Q: The target is the TOBE domain-containing protein from Lactobacillales, and the binder is a 94-residue minibinder.
Target sequence: MILAICHFFTVQLVDNHINEQNGHFSLEVPDGCLKVLKAKGYSGKKLIFGIRPEDIHRDNAFLKVFPQATMKTTINVSELLGAESQLYCKIGAEEFIAKVNSRDHIAPGEVVTVGMDINKGHFFDPETETTVY
Starting binder sequence: VKLSKKERKEIREIRREARKFRKKLERREKRLERELRRAKRRGDKKRARVLKYRLKFLRKDIRDARKLERMKSKSKVPQLVLYYFDPFLEYLNQ

This is the structural model for those sequences.
């Protein structure tokens, strides 16, 4: 099943950060990606940031190594699927799924920290709808 | 809108794949709706909550697949939706 394969956020590239349009998160863009975005003229511009559920992390190894790529999210419900959990997440009015390796039970309504692996994400031009990175 | 021969062929392929995908999703939707009714009858509130969220995301995917089925040009549907439905279509758009 390819349901909820990718989640998309409208962001603005400000300096070295992508800032979600409603102020719900700010994530540092890795240098390699940042160079490409700036070279294509996206400094200060809006982008669509896409990331897959499996590239959103909750494990401490990721969160401690990449604290600049973390955000808080509210868990509506969690589902244990073998070695993985599917977290049904809310941030503002946006809902998304994170597929994490944690088997911890998370109570509905609990706020947790997740990390986005931006190196595995994608960027799209919001007007032309074409791949930027 | 004036499209090249290559673009028209590509659009037809995307529409065909989107229709197949949508029909698969609709079959899954019917199954999940049955499972939700069973969970509600059993009083299994935890299972019902999970199925409600699964259905919410599944129905969004069905709506997106319908948008692709009705696509007249690539500029009217975000490339990001096309990019993630079919790796073959992803290759053709690179």
No affinity here has been measured; the structures and the binding verdicts alike are computed predictions. The starting design is the current lead. On its second helix, what does R to K at position 47 do?

A: The substitution is expected to leave affinity about the same, so the starting design stays the current lead. In the lead, the binder's R47 forms a salt bridge with the target's E79. In the variant, the modelled pose shifts and K47 makes no lasting contact with the target. Lysine keeps the positive charge, which may be why losing the modelled salt bridge costs so little.

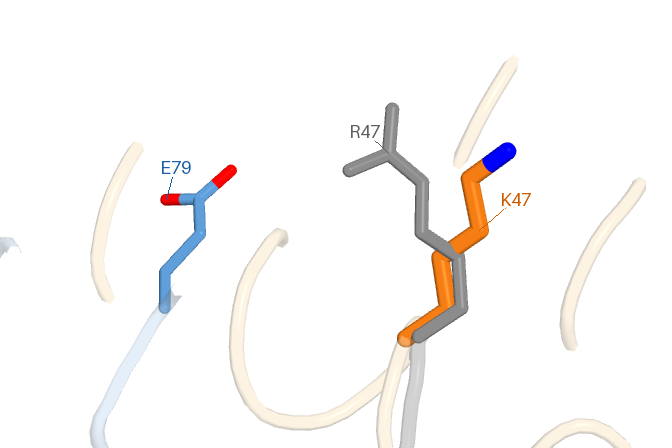
Close-up of R to K at position 47, with the old side chain in gray, the new one in orange and the target's E79 in blue. In every panel, a dashed line is a polar contact in that particular model; only those that persist from model to model count as bonds in the text.

Q: Two helical turns further along is another arginine. What about R to M at position 54?

A: This one is expected to reduce affinity, and the lead is unchanged. R54 also forms a salt bridge with the target's E79. For the variant, the prediction settles on no reliable placement of the binder, so there are no new contacts to read. A likely reason is charge: methionine is uncharged and cannot pair with an acidic residue.

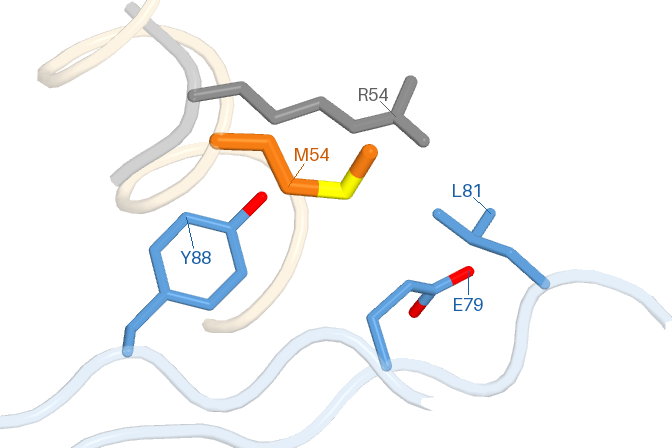
Close-up of R to M at position 54, with the target's E79, L81 and Y88 drawn.

Q: Now a pair: R to L at position 49 on the second helix, together with Q to D at position 79, at the start of the third helix.

A: Together they are expected to enhance affinity, and the double variant becomes the current lead. R49 rests against the target's V77; L49 does the same and also reaches P108. Q79 shares a backbone-to-backbone hydrogen bond with E129 and touches T130. D79 keeps both and adds contacts with F124 and T131, and its side chain hydrogen-bonds to both the backbone and the side chain of T131. Nearby, the binder's Y83 gains contacts with F8 and G50 and a hydrogen bond from its own backbone to R52. Leucine suits a nonpolar neighbor and aspartate suits a threonine, so either change could plausibly help, but the pair does not show how the gain divides.

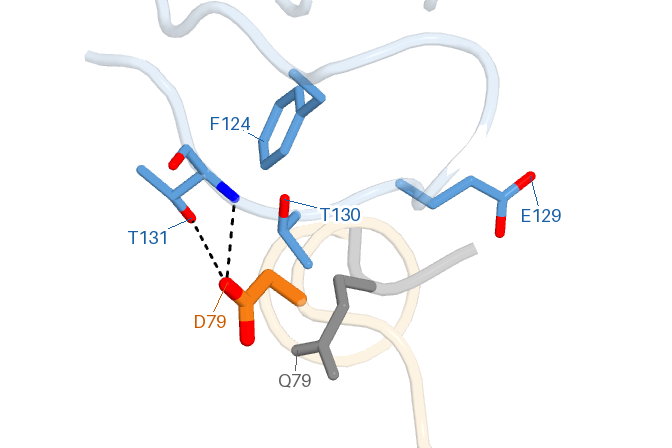
Close-up of Q to D at position 79, with the target's F124, E129, T130 and T131 drawn.

Q: Starting from that new lead, what does K to D at position 46, on the second helix, do?

A: Affinity is expected to stay about the same, and the lead does not change. K46 lies against the target's V77, and D46 has no lasting contact with the target. Even a reversal of charge makes no clear difference here, which suggests that the lysine's contact with V77 contributes little.

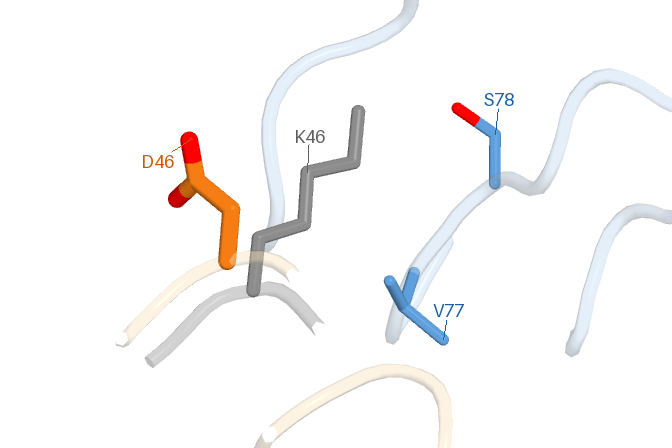
Close-up of K to D at position 46, with the target's V77 and S78 drawn.

Q: Another pair, one on each of two helices: V to F at position 50 and Y to D at position 83?

A: This variant is expected to reduce affinity by a large margin, so the lead stays. V50 sits against the target's E79. Y83 is much more involved: it touches C6, F8, G50, R52, H122 and F124, and its backbone hydrogen-bonds to R52. With both substitutions in place, the model finds no dependable binding pose. Putting a small charged side chain where an aromatic ring meets F8 and F124 is a plausible cause, but V50F comes along with it, and nothing here separates the two.

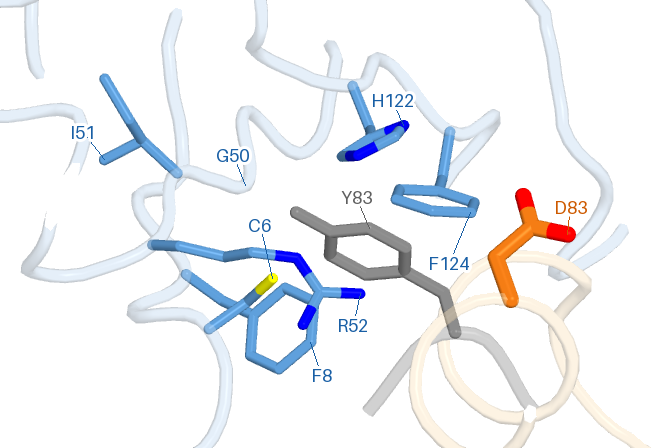
Close-up of Y to D at position 83, with the target's C6, F8, G50, I51, R52, H122 and F124 drawn.

Q: The next residue along the third helix is also a tyrosine. What does Y to V at position 84 do?

A: It is expected to leave affinity about where it was, and the current lead holds. Y84 touches the target's I5, C6 and F8. The smaller V84 keeps C6 and F8 but loses I5, while the binder's F21 picks up a contact with M1. Valine is still nonpolar, which probably is enough for this surface.

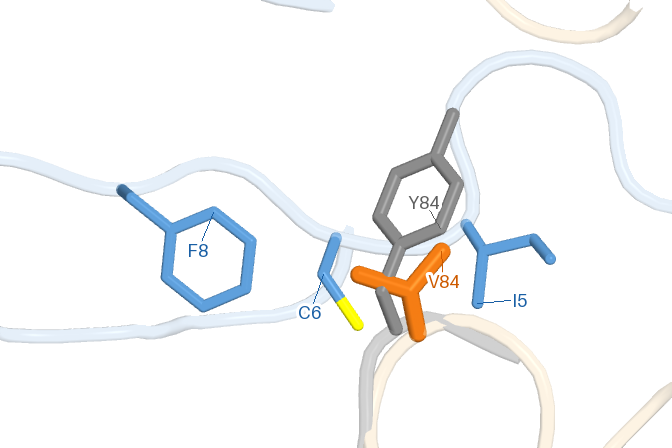
Close-up of Y to V at position 84, with the target's I5, C6 and F8 drawn.

Q: Back on the second helix, what about F to P at position 57?

A: The substitution is expected to reduce affinity, and it is not carried forward. F57 is a broad contact point, touching the target's A4, H7, Y88, E95, F96 and I97. P57 keeps only I97. New contacts from R54 to Y88 and from Y84 to A4 do not make up for this in the prediction. The likely reason is size: proline is too small to cover what the phenylalanine ring covers.

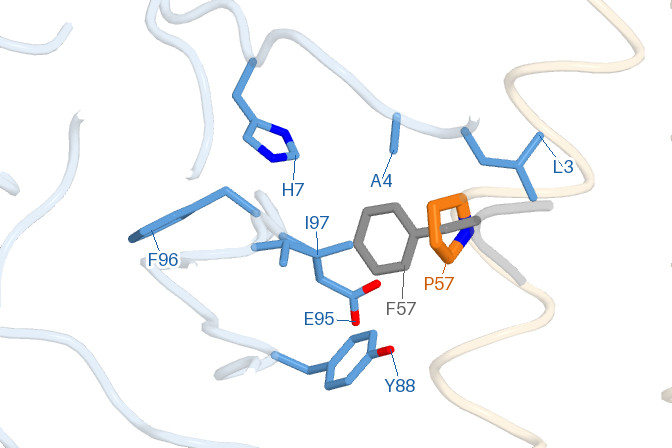
Close-up of F to P at position 57, with the target's L3, A4, H7, Y88, E95, F96 and I97 drawn.

Q: And Y to R at position 53 combined with L to F at position 80, the first on the second helix and the other on the third?

A: Together they are expected to reduce affinity, leaving the lead in place. Y53 touches the target's N76, V77 and Y88. R53 gives up N76 and forms a salt bridge with E95, while the binder's K56 loses its own salt bridge with that same residue. L80 touches F8, I48, F124 and E129 and shares a backbone-to-backbone hydrogen bond with E129; F80 loses I48 and that hydrogen bond. Elsewhere, P87 gains M1, L49 loses P108 and F57 loses F96. Two positive side chains near one glutamate may simply trade places rather than add up, though the share of each substitution is unknown.

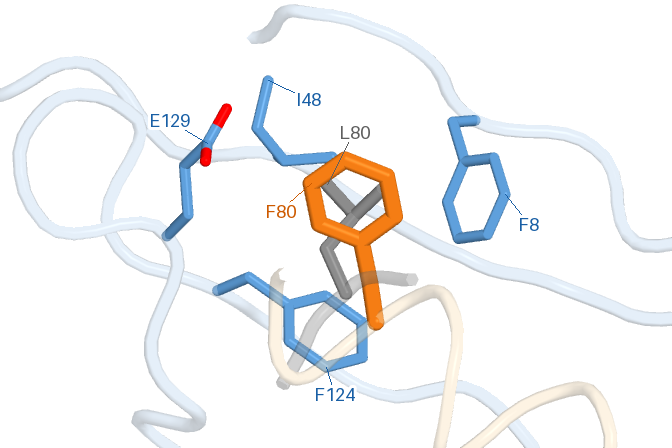
Close-up of L to F at position 80, with the target's F8, I48, F124 and E129 drawn.

Q: What does K to N at position 56 do, also on the second helix?

A: It is expected to reduce affinity, so K56 stays. The lysine touches the target's E95 and forms a salt bridge with it. N56 makes no lasting contact, and L49 loses its contact with P108 as well. Asparagine has no charge to offer the glutamate, which probably accounts for the loss.

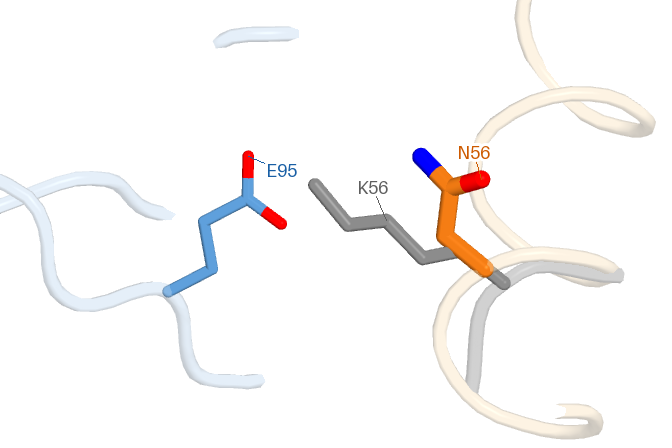
Close-up of K to N at position 56, with the target's E95 drawn.

Q: Position 80 again, this time alone: L to G?

A: This variant too is expected to reduce affinity, and the lead keeps its leucine. L80's contacts with the target's F8, I48, F124 and E129 shrink to a faint touch on F8, the backbone hydrogen bond with E129 disappears, and the whole pose shifts. Y84 gains A4, but L49 loses P108, D79 loses T131 and Y83 loses F8. Glycine has no side chain to fill a nonpolar site, which fits the result.

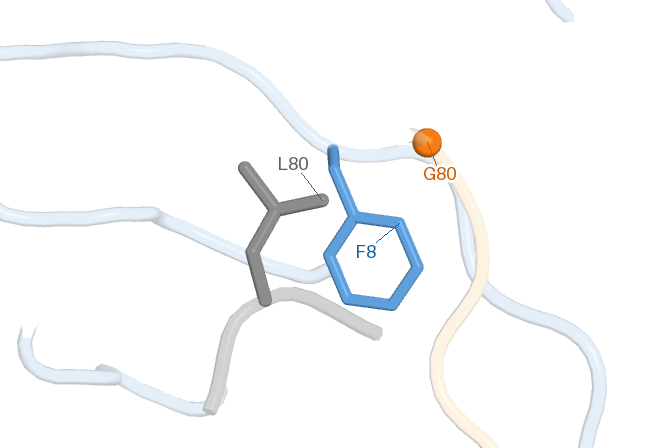
Close-up of L to G at position 80, with the old binder laid onto the new pose and the target's F8 drawn.

Q: Next, L to V at position 25 on the first helix, paired with Y to L at position 53 on the second.

A: The pair is expected to reduce affinity, and the lead stands. L25 rests against the target's M1, while V25 only grazes M1 and I2. Y53 touches N76, V77 and Y88, and L53 keeps only Y88. L49 loses P108 too. Both new side chains are smaller than the old ones, so lost coverage is a reasonable explanation, but the two effects cannot be told apart.

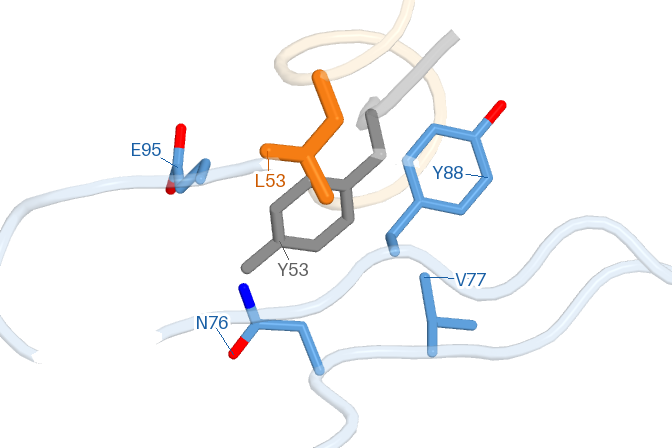
Close-up of Y to L at position 53, with the target's N76, V77, Y88 and E95 drawn.

Q: D to E at position 61, further along the second helix?

A: Affinity is expected to hold about level, and the lead does not move. D61 has only marginal contact with the target's I2, L3, A4 and I5, whereas E61 settles against I5. The charge is the same in both, which may be why little changes.

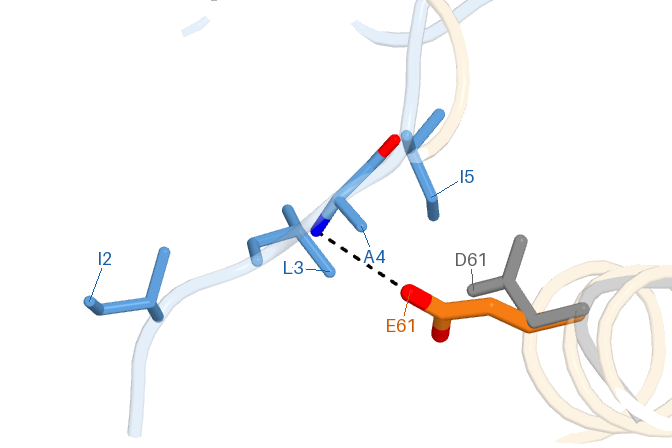
Close-up of D to E at position 61, with the target's I2, L3, A4 and I5 drawn.

Q: Position 46 comes up once more. What does K to T do there?

A: Again, no clear change in affinity is expected, and K46 remains in the lead. T46 loses the contact with the target's V77, just as D46 does, while R54 gains one with M1. A lysine, an aspartate and a threonine all come out level, so this position appears to matter little.

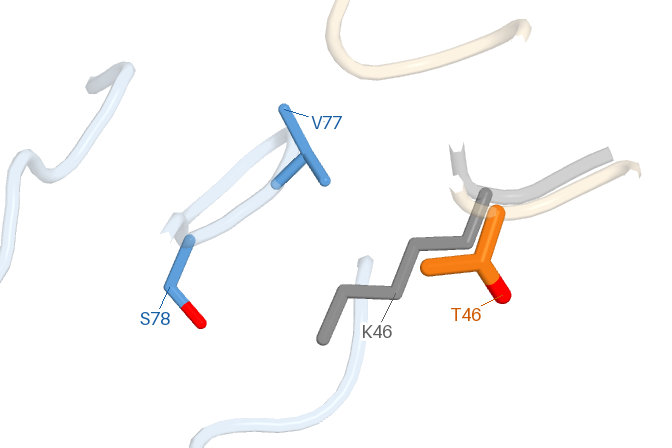
Close-up of K to T at position 46, with the target's V77 and S78 drawn.

Q: Near the end of the second helix, what about D to A at position 64?

A: This substitution is expected to enhance affinity, and the variant becomes the current lead. The contacts do not explain why: neither D64 nor A64 has a lasting contact with the target in this comparison. What changes chemically is the removal of a negative charge, but how that would help is not visible here.

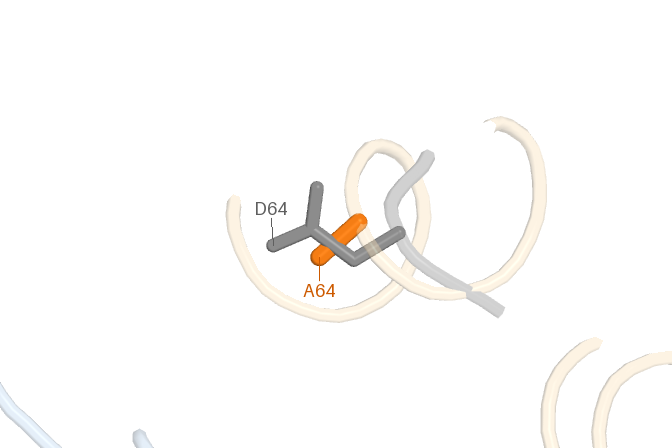
Close-up of D to A at position 64, where no target residue is close enough to be drawn.

Q: On top of that lead, S to R at position 73, in the loop between the second and third helices, along with P to L at position 87 on the third helix?

A: Together they are expected to enhance affinity, and this variant takes over as the current lead. Position 73 has no lasting contact with the target before or after. P87 touches the target's I5 and R52; L87 keeps both and adds C6, while the binder's E90 gains a salt bridge with R52. There are losses too: F57 no longer reaches H7, and Y83 loses G50 and its backbone hydrogen bond to R52. Nonpolar leucine suits I5 and C6, so it may contribute, but the pair was not split and S73R could matter as well.

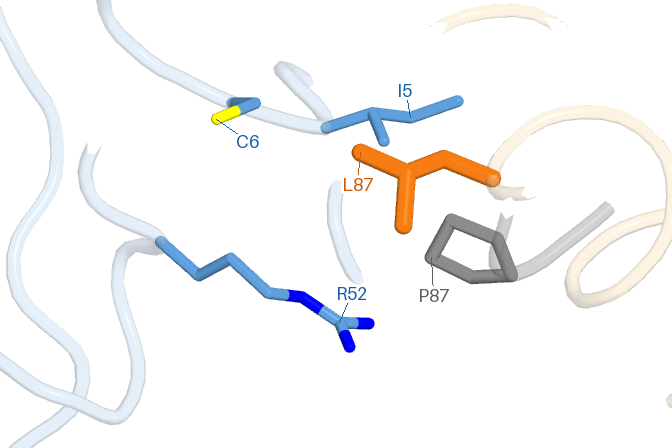
Close-up of P to L at position 87, with the target's I5, C6 and R52 drawn.

Q: What does P to H at position 78 do, in the loop just before the third helix?

A: It is expected to reduce affinity, so P78 is kept. The contacts point the other way: P78 touches the target's E129, and H78 keeps that contact while its side chain adds a hydrogen bond to the backbone of T128. An extra hydrogen bond does not guarantee a better prediction, and the contacts leave this result unexplained.

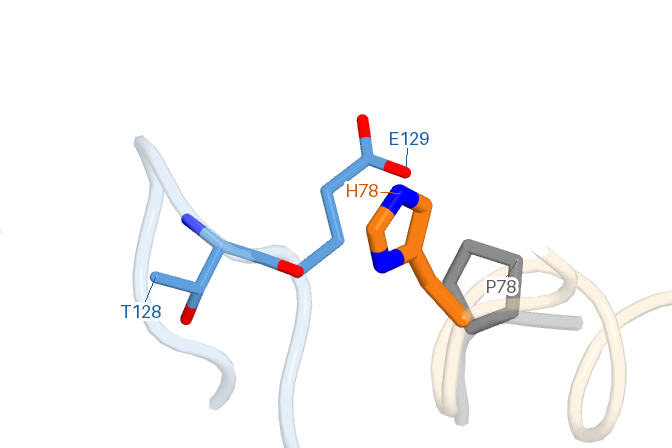
Close-up of P to H at position 78, with the target's T128 and E129 drawn.

Q: The same loop position with a different residue, P to S at position 78, joined by Y to H at position 53?

A: The double variant is expected to reduce affinity, and the lead is unchanged. H53 touches the same three target residues as Y53: N76, V77 and Y88. S78 keeps E129 and adds a hydrogen bond to it, and Y91 gains a contact with I2. Nothing in this list accounts for the loss, and the two substitutions cannot be judged separately.

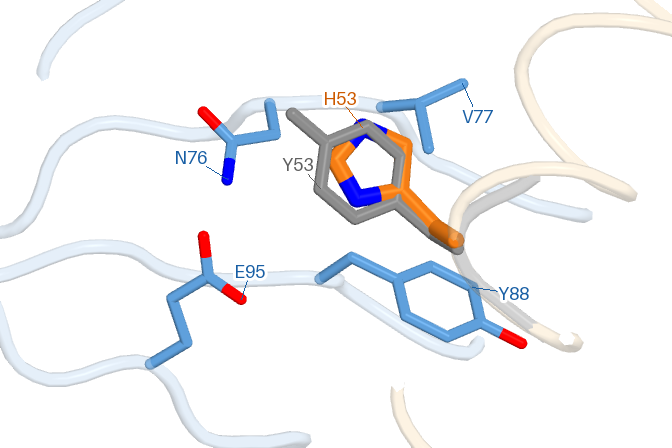
Close-up of Y to H at position 53, with the target's N76, V77, Y88 and E95 drawn.

Q: Near the binder's C-terminus, on the third helix, what about Y to D at position 91?

A: The substitution is expected to enhance affinity, and the variant becomes the current lead. Y91 has no lasting contact with the target in the previous lead, and D91 only brushes I5. So slight a contact hardly explains the gain, and its cause stays open.

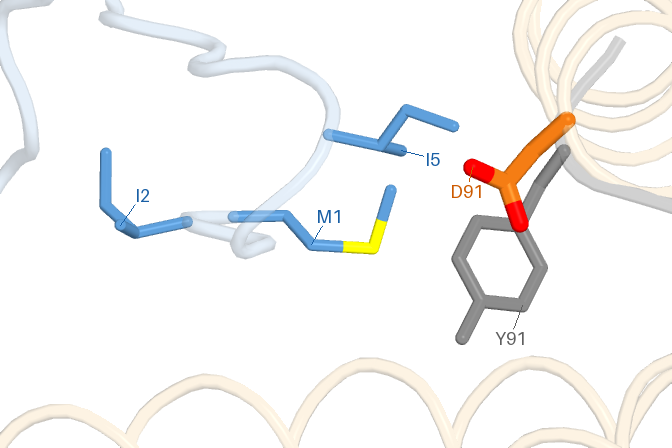
Close-up of Y to D at position 91, with the target's M1, I2 and I5 drawn.

Q: And against that lead, Y to F at position 83 with D to E at position 86, both on the third helix?

A: Together they are expected to reduce affinity, so neither is adopted. F83 still touches the target's C6, F8, H122 and F124, exactly as Y83 does, and position 86 has no lasting contact either way. The differences lie elsewhere: Y53 loses a hydrogen bond to N76, F57 exchanges I2 for L3, and A64 loses L3. Phenylalanine lacks tyrosine's polar hydroxyl, which may matter, but D86E is present too.

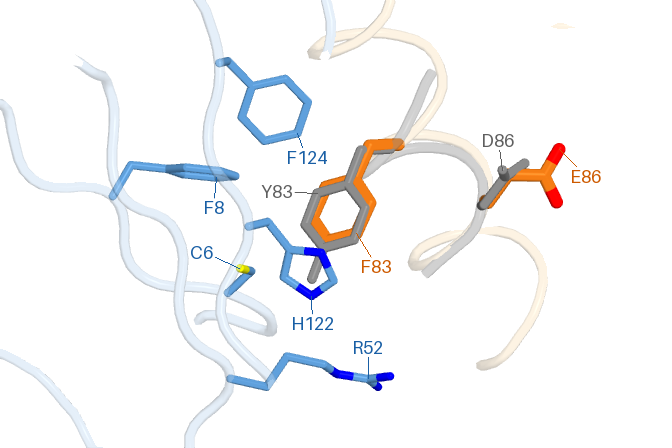
Close-up of Y to F at position 83 and D to E at position 86, with the target's C6, F8, R52, H122 and F124 drawn.

Q: Which design is the overall best, then, and how does it compare with the start?

A: It is the lead that carries R49L, Q79D, D64A, S73R, P87L and Y91D. Its affinity is expected to be far better than that of the starting design, and its modelled interface is a confident one.
Final binder sequence: VKLSKKERKEIREIRREARKFRKKLERREKRLERELRRAKRRGDKKRALVLKYRLKFLRKDIRAARKLERMKRKSKVPDLVLYYFDLFLEDLNQ

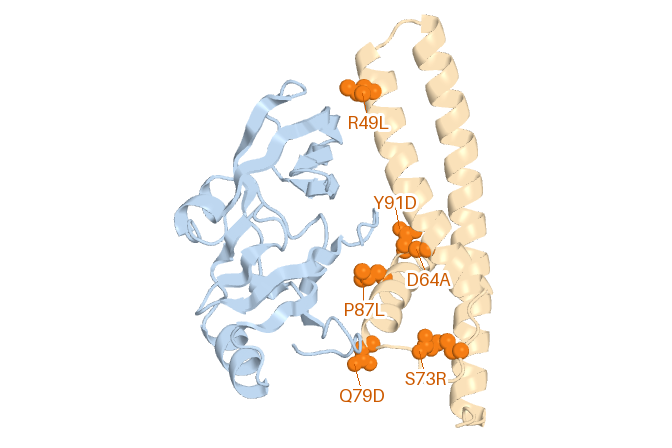
The whole final complex, with the target in pale blue, the binder in pale orange and the side chains that differ from the start shown as orange spheres.

Q: What does this target want from a binder?

A: The predictions favor a second helix that offers positive charge to the target's two glutamates. R54 faces E79 and K56 faces E95, and swapping either for an uncharged residue is expected to reduce affinity. R47 also pairs with E79, but lysine serves about as well there.

Between those charges, the predictions favor large nonpolar or aromatic side chains. F57 covers A4, Y88, E95, F96 and I97, and proline is a poor replacement. Y53 sits against N76, V77 and Y88. Arginine, leucine and histidine all do worse there, though each was tried alongside another substitution. Leucine at position 49 suits V77, but it arrived together with Q79D.

On the third helix, L80 fills a site lined by F8, I48 and F124. Glycine alone is expected to weaken binding, and phenylalanine does no better in its one paired test. Y83 meets C6, F8, H122 and F124, and tyrosine is the safest choice: the pairs containing aspartate or phenylalanine both lose, the former heavily. D79 is favored for its hydrogen bonds with T131, and L87 for its contacts with I5 and C6, but each shares its credit with a partner.

Some positions leave room to vary. Position 46 tolerates aspartate or threonine, 61 tolerates glutamate and 84 tolerates valine. P78 is better left alone, since histidine is expected to hurt despite an added hydrogen bond, and serine fares no better in a pair. D64A and Y91D are both favored for reasons the contacts do not show.

What to avoid, then, is removing the positive charges that face E79 and E95, shrinking the side chains at positions 57 and 80, and counting each new contact as a gain.